A tryptophan on a helix marks this site on the DUF2750 domain-containing protein from Photobacterium, a surface that mixes hydrophobic side chains with many acidic ones. The binder is a nanobody, and both chains are numbered sequentially, without an antibody numbering scheme. Every structure and outcome here comes from calculation, and none from experiment.

Target: MTKLTADIQANKDLFVTDTQETRIVWGLCNEEGDWLSVESSEFEESEVMPFWSTEADAKVQCEEEWAEFTPTEVPLDVFLEDWMITLSEDEVLVGLNWNSSLEGTETEATNVAKLYL

Starting nanobody: EVQLLESGGGLVQPGGSLRLSCAASGFSFGYLAMSWVRQAPGKGPEWVSGIVPNGDKTYYADSVKGRFTISRDNSKNTLYLQMNSLRAEDTAVYYCAKSLFAGTRSLRDGYRGQGTLVTVSS

Folding the sequences together gives this model.
Amino acid sequence: MTKLTADIQANKDLFVTDTQETRIVWGLCNEEGDWLSVESSEFEESEVMPFWSTEADAKVQCEEEWAEFTPTEVPLDVFLEDWMITLSEDEVLVGLNWNSSLEGTETEATNVAKLYL
Amino acid sequence: EVQLLESGGGLVQPGGSLRLSCAASGFSFGYLAMSWVRQAPGKGPEWVSGIVPNGDKTYYADSVKGRFTISRDNSKNTLYLQMNSLRAEDTAVYYCAKSLFAGTRSLRDGYRGQGTLVTVSS
């Protein structure tokens, strides 16, 4: 069941509440081991790696030019403790629960854990 | 604290073989892609090989395909590079690195160890 709407703040809040319950984060990964990243719409020369709080909302994105990607789970503790540091080192921003129109939060990886306080 | 410790380098003749190891600690090794990057004297870094977290997919620069094999043992938190048919141009300091990207993008800004020197010379 897909949950995301045009309300970007509500989608961001849902990311936190869903993952706190399931302890799972979903990204998009292809068979070559590449995680989907795209150019930031808000920050020049920046890439963003988007993540979703449910498999269903991540799966919505796997069409056309993104059909090669598959929703791939990451444990929440690994996401927050290891991946956010690694993404910050790679200078990659984090997208949270982008809707089917690819609208949503873009934030620094170092700020993501603060959402769970 | 993240630590990556490369070992296994040395002096070898052309055509010879070496096996490099990288001992990892301080992070969830099985959830990150790993790669080997090398830097020859006076050159910039060059991505050599990458491997996905579960080890099922491996990637190689054209210059090493067929000669080098990357592998990992997640139970030992260790990354390996088997180097066969070594050539003089393989002379470099070899570093292991962690990243979310197993392919060529892993050269960006990932953390890497101190390196191990491989010298291929007659």

The starting nanobody is our first lead. Its CDR1 lies against target Pro75, Val78 and that tryptophan, Trp83. CDR2 meets the target loop around Glu32, and CDR3 reaches from target Glu47 and Met49 to the helix carrying Thr86 and Asp90.

What happens when CDR3 takes the substitution p.Arg105Tyr?

Prediction: Computed affinity decreases sharply. Binder Arg105 forms a salt bridge with target Glu47 and a hydrogen bond with target Ser37. The variant has no reliable pose, but a neutral tyrosine cannot replace that charge pairing, which is a likely cause.

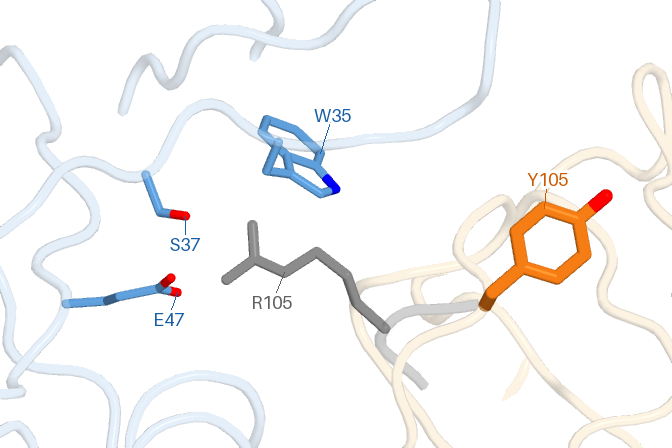
The p.Arg105Tyr variant is laid onto the lead's pose, with the old side chain gray, the new one orange, and target Trp35, Ser37 and Glu47 blue. Each close-up shows one of several predicted models, with close polar atoms joined by dashes; the text follows the consensus of the predictions, so the two can differ.

How does CDR3 respond to two larger side chains, p.Leu100Tyr/p.Phe101Trp?

Prediction: The calculation strongly disfavors the pair. Binder Leu100 rests against target Met49, Trp83 and Leu87, and binder Phe101 shares that methionine. The variant cannot be placed with confidence. Crowding is plausible, though this pair alone cannot apportion the blame.

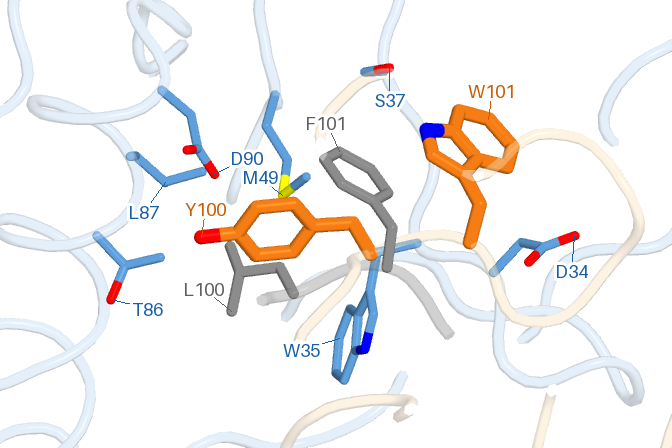
The p.Leu100Tyr/p.Phe101Trp pair is shown with target residues including Trp35, Met49 and Leu87.

What about p.Val52Asn/p.Arg108Glu, in CDR2 and CDR3?

Prediction: Modelled affinity decreases greatly. Binder Val52 only grazes target Glu32 and Gly33, while binder Arg108 forms a salt bridge with target Glu47. No dependable pose emerges. Reversing a charge beside an acidic surface probably causes repulsion, but the asparagine may contribute too.

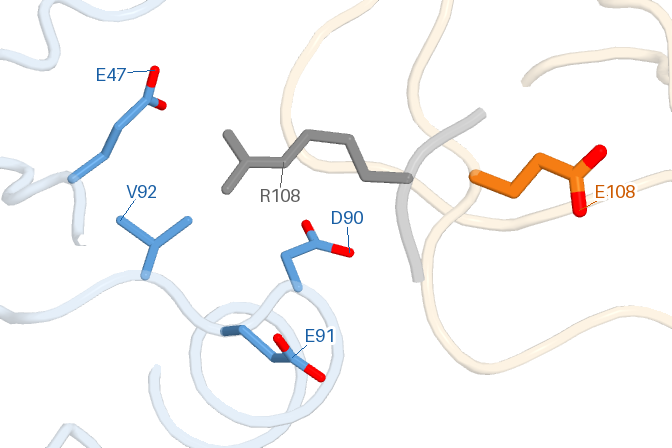
The p.Arg108Glu substitution is laid onto the lead's pose near target Glu47, Asp90, Glu91 and Val92.

What does p.Leu100Tyr do on its own?

Prediction: It is expected to be harmful. The leucine's fit against target Met49, Trp83 and Leu87 gives way to an uncertain pose, perhaps because a ring with a polar tip suits this hydrophobic patch poorly. The loss is smaller than with the earlier pair, suggesting that binder Trp101 adds its own cost.

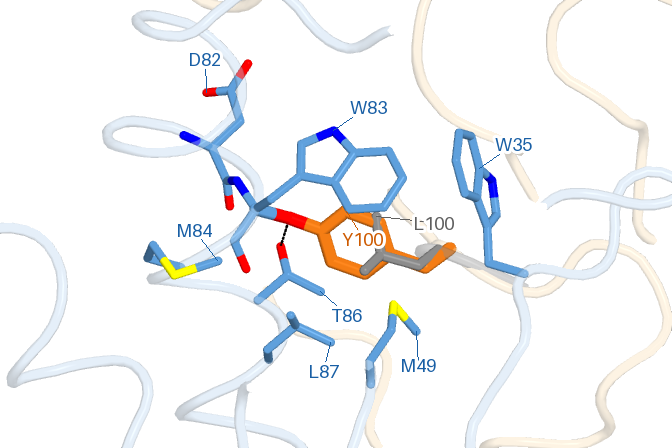
The p.Leu100Tyr substitution appears among target residues including Met49, Trp83 and Leu87.

What follows from removing a CDR2 side chain with p.Asp56Gly?

Prediction: Computed affinity increases, and this variant becomes the current lead. Neither residue holds a steady contact with the target. Elsewhere, binder Leu100 gains packing against target Thr86, and binder Arg108 loses its salt bridge to target Glu47. These contacts offer no clear explanation, though shedding a negative charge near an acidic target, or freeing the loop backbone, might help.

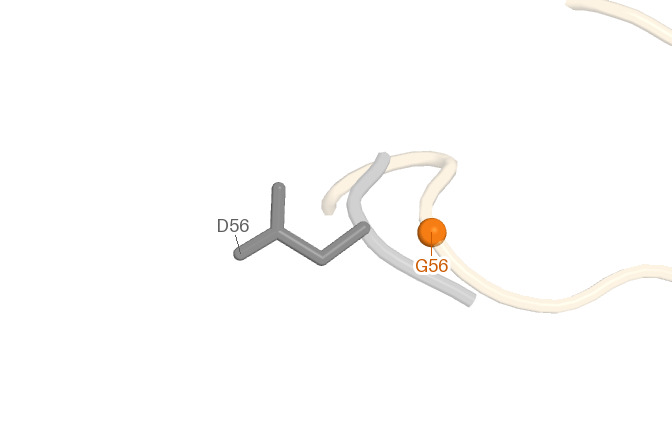
The p.Asp56Gly substitution is shown, with no target residue close enough to draw.

How does CDR1 fare with p.Tyr31Leu?

Prediction: The substitution is heavily disfavored by the calculation. Binder Tyr31 lies against target Pro75 and Val78 and makes a backbone hydrogen bond with target Trp83. With leucine the pose is unreliable, which suggests that hydrophobicity cannot stand in for a broad, flat ring.

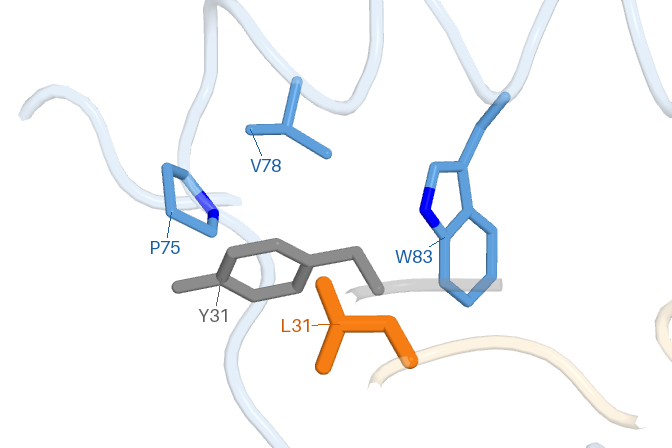
The p.Tyr31Leu substitution is shown beside target Pro75, Val78 and Trp83.

What if one positive residue replaces another in CDR2, as in p.Lys57Arg?

Prediction: The exchange is expected to be harmless but no real gain, so lysine stays. Either side chain leans on target Glu32, consistent with their similar length and charge. Binder Arg108 also picks up a contact with target Asp90, to no evident benefit.

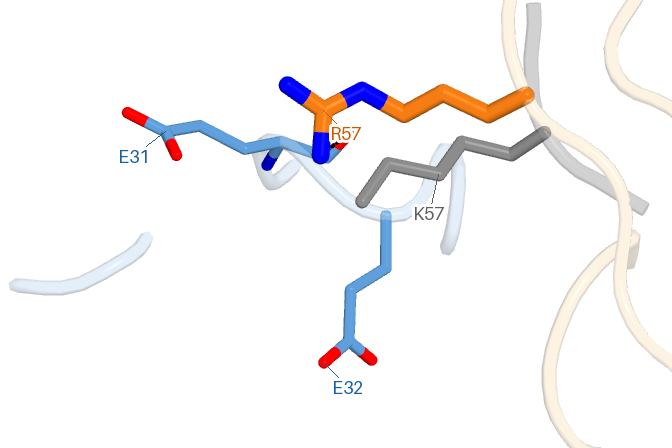
The p.Lys57Arg substitution is drawn with target Glu31 and Glu32.

Where does p.Ala102Ile, in CDR3, leave us?

Prediction: Modelled affinity decreases steeply. Binder Ala102 just brushes target Asp34, and the variant finds no trustworthy pose. A branched hydrophobic group may lack room here, and it offers little to a carboxylate.

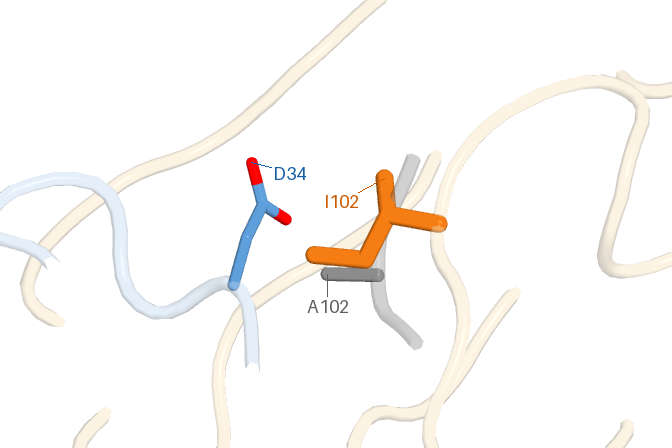
The p.Ala102Ile substitution is shown next to target Asp34.

What comes of p.Leu100Ile/p.Tyr111Ala, both in CDR3?

Prediction: The calculation favors the pair, making it the current lead. Binder Ile100 keeps the leucine's target partners, Met49, Trp83, Thr86 and Leu87, while binder position 111 still only skims target Glu89. Binder Phe101 gains packing against target Trp35, and binder Ser99 loses its hydrogen bond to target Asp90. The hydrophobic cluster may fit better, but this variant cannot separate the two substitutions.

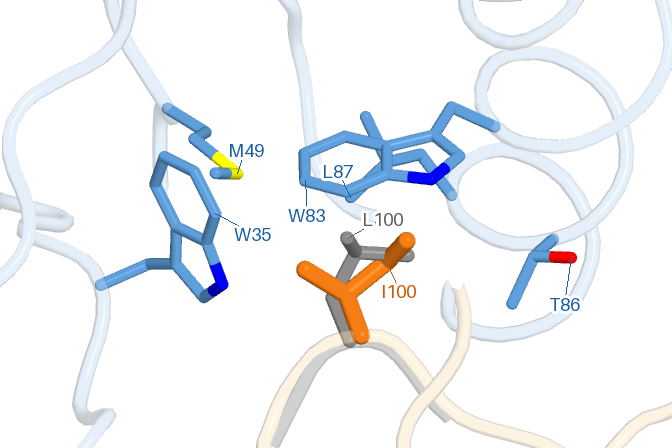
The p.Leu100Ile substitution is shown among target Trp35, Met49, Trp83, Thr86 and Leu87.

Back in CDR1, what is the effect of p.Leu32Phe?

Prediction: It is expected to be very harmful. Binder Leu32 makes only light contact with target Trp83 and Thr86, yet phenylalanine leaves the pose unresolved. A light contact apparently need not mean room for a ring.

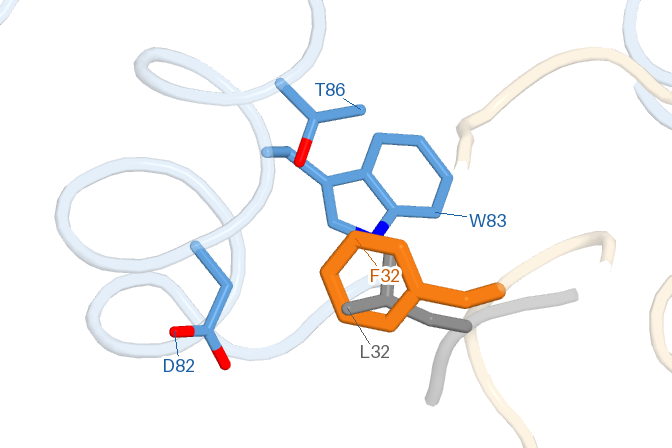
The p.Leu32Phe substitution appears with target Asp82, Trp83 and Thr86.

And what of phenylalanine in CDR3, with p.Ile100Phe?

Prediction: Computed affinity decreases sharply. Binder Ile100 nestles among target Met49, Trp83, Thr86 and Leu87, whereas the variant cannot be placed reliably. Since tyrosine and phenylalanine both lose here, ring bulk is a likelier problem than the hydroxyl.

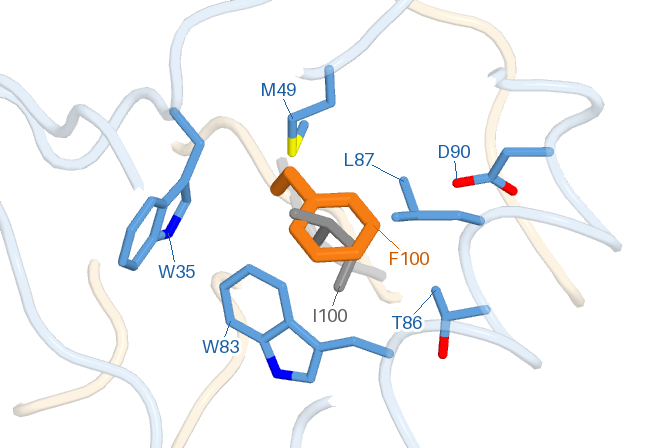
The p.Ile100Phe substitution is drawn with target residues including Met49, Trp83 and Leu87.

What happens when p.Ala111Tyr restores the starting residue?

Prediction: Modelled affinity is about the same, and the lead keeps alanine. Either residue scarcely reaches target Glu89. This points to binder Ile100 as the source of the earlier pair's gain.

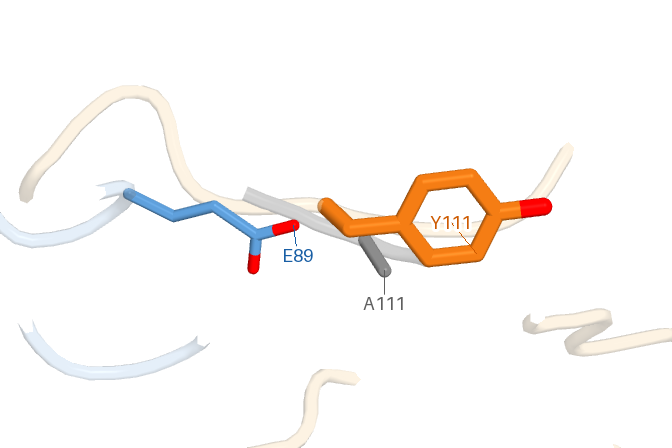
The p.Ala111Tyr substitution is shown near target Glu89.

How does CDR2 take p.Pro53Phe?

Prediction: The substitution is expected to be helpful, and it joins the current lead. Binder Pro53 has no lasting target contact, but phenylalanine settles against target Cys29, Gly33 and Trp35. The ring probably buries surface that proline cannot reach.

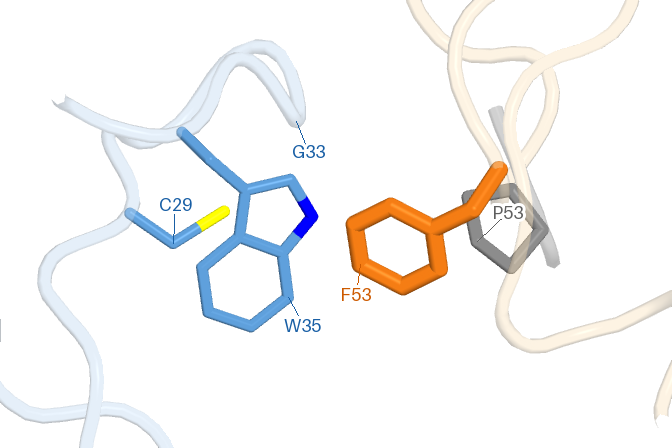
The p.Pro53Phe substitution is shown with target Cys29, Gly33 and Trp35.

What should we expect from p.Lys98His/p.Arg108Tyr in CDR3?

Prediction: The calculation disfavors it. Binder Lys98 hydrogen-bonds to target Thr86 and forms a salt bridge with target Glu89, while binder Arg108 now pairs with target Asp90. The histidine hardly reaches that threonine, and the tyrosine holds no steady contact. Binder Lys57 gains a salt bridge to target Asp34, but binder Asp109 approaches the like charge of target Asp90. Lost charge pairing along the helix is a likely cause, though neither substitution is isolated.

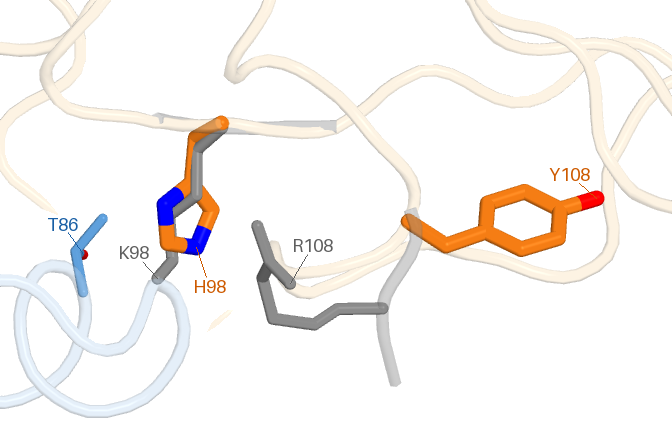
The p.Lys98His/p.Arg108Tyr pair is shown with target Thr86, the old binder laid onto the new pose.

What does p.Val52His do in CDR2?

Prediction: Computed affinity decreases greatly. Like valine, histidine lies against target Gly33 and Asp34, and it even adds a hydrogen bond to the latter. However, binder Ile100 loses its contact with target Trp35. The larger side chain may shift the binder enough to disturb the hydrophobic cluster.

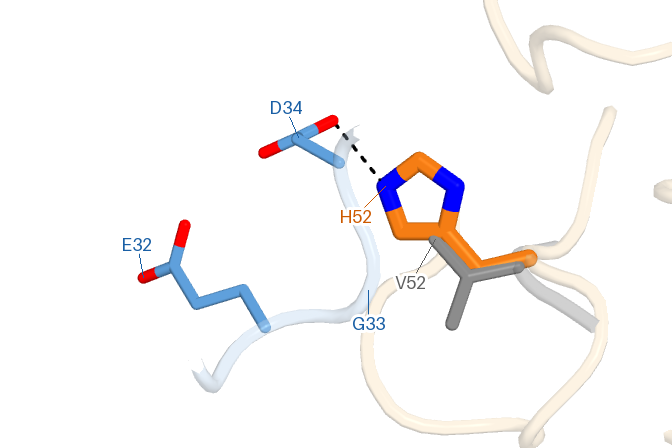
The p.Val52His substitution appears beside target Glu32, Gly33 and Asp34.

How do the neighboring substitutions p.Phe53Met/p.Asn54Tyr fare?

Prediction: Together they are expected to be very harmful. Binder Met53 keeps contact with target Trp35 but gives up target Cys29 and Gly33. Binder Asn54 grazes target Glu32 and Gly33, whereas tyrosine finds no regular partner. Losing the phenylalanine's packing may matter, but the tyrosine could share the blame.

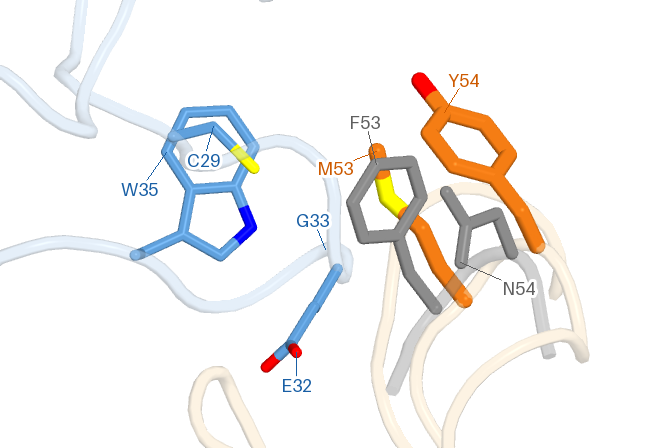
The p.Phe53Met/p.Asn54Tyr pair is drawn with target Cys29, Glu32, Gly33 and Trp35.

With binder Phe53 in place, what does p.Ala111Tyr do?

Prediction: The calculation is indifferent, so alanine remains. Its faint contact with target Glu89 gives way to no steady contact, suggesting that this position contributes little.

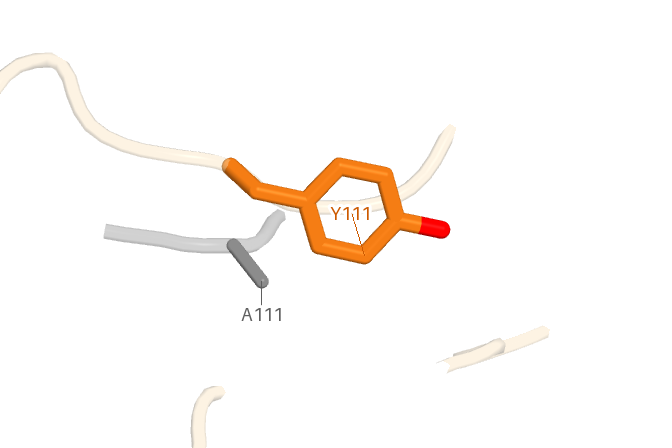
The p.Ala111Tyr substitution is shown, with no target residue within drawing distance.

What about a small polar residue in CDR2, p.Val52Ser?

Prediction: Modelled affinity is essentially unchanged, and valine is kept. Serine retains contact with target Gly33 and trades packing against target Asp34 for a hydrogen bond to the backbone of target Glu32. Binder Lys57 adds a backbone hydrogen bond to the same glutamate. Set beside histidine, this suggests that size matters more than polarity here.

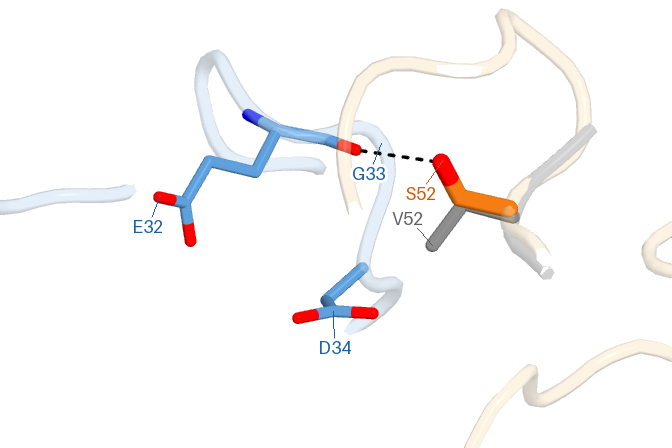
The p.Val52Ser substitution is shown with target Glu32, Gly33 and Asp34.

What results from exchanging CDR1 rings with p.Tyr31His?

Prediction: Computed affinity decreases. Histidine preserves the packing against target Pro75 and Val78 and the backbone hydrogen bond with target Trp83, but binder Ser28 loses a hydrogen bond to target Asp82. The smaller, more polar ring seems only a partial substitute for tyrosine.

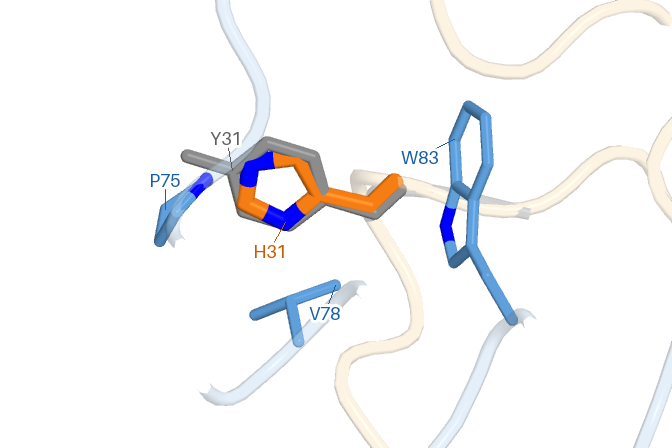
The p.Tyr31His substitution appears with target Pro75, Val78 and Trp83.

The best design of the series carries p.Pro53Phe/p.Asp56Gly/p.Leu100Ile/p.Tyr111Ala. The calculation favors it far above the start and models its interface with confidence.

Final nanobody: EVQLLESGGGLVQPGGSLRLSCAASGFSFGYLAMSWVRQAPGKGPEWVSGIVFNGGKTYYADSVKGRFTISRDNSKNTLYLQMNSLRAEDTAVYYCAKSIFAGTRSLRDGARGQGTLVTVSS

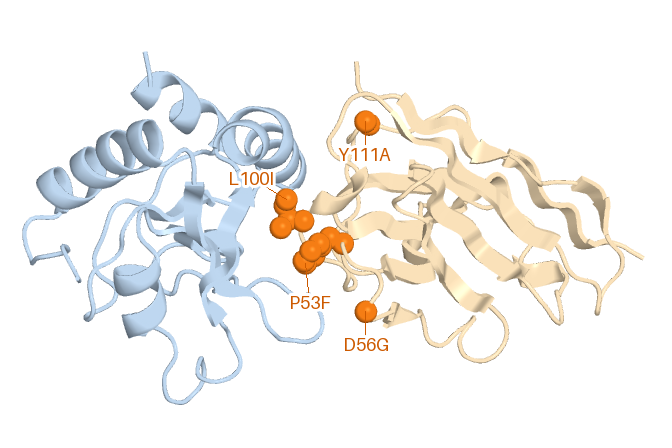
The whole final complex is shown with the target pale blue, the binder pale orange, and the side chains that differ from the start as orange spheres.

So what does this target want from a binder? At the center, the predictions favor an aliphatic residue at binder position 100, preferably isoleucine, against target Trp35, Met49, Trp83, Thr86 and Leu87, with binder Phe101 alongside. They favor rings on the flanks: binder Tyr31 against target Pro75 and Val78, and binder Phe53 against target Cys29, Gly33 and Trp35. They also favor keeping binder Lys98, Arg105 and Arg108 opposite target Glu89, Glu47 and Asp90, respectively, although only Arg105 is varied alone.

Elsewhere on the binder, the calculation prefers glycine to aspartate at 56, and accepts valine or serine at 52, lysine or arginine at 57, and alanine or tyrosine at 111. It disfavors the rings tried at 32 and 100, extra bulk at 52 and 102, smaller replacements for Tyr31, and giving up the positive charges that face the target's acidic residues.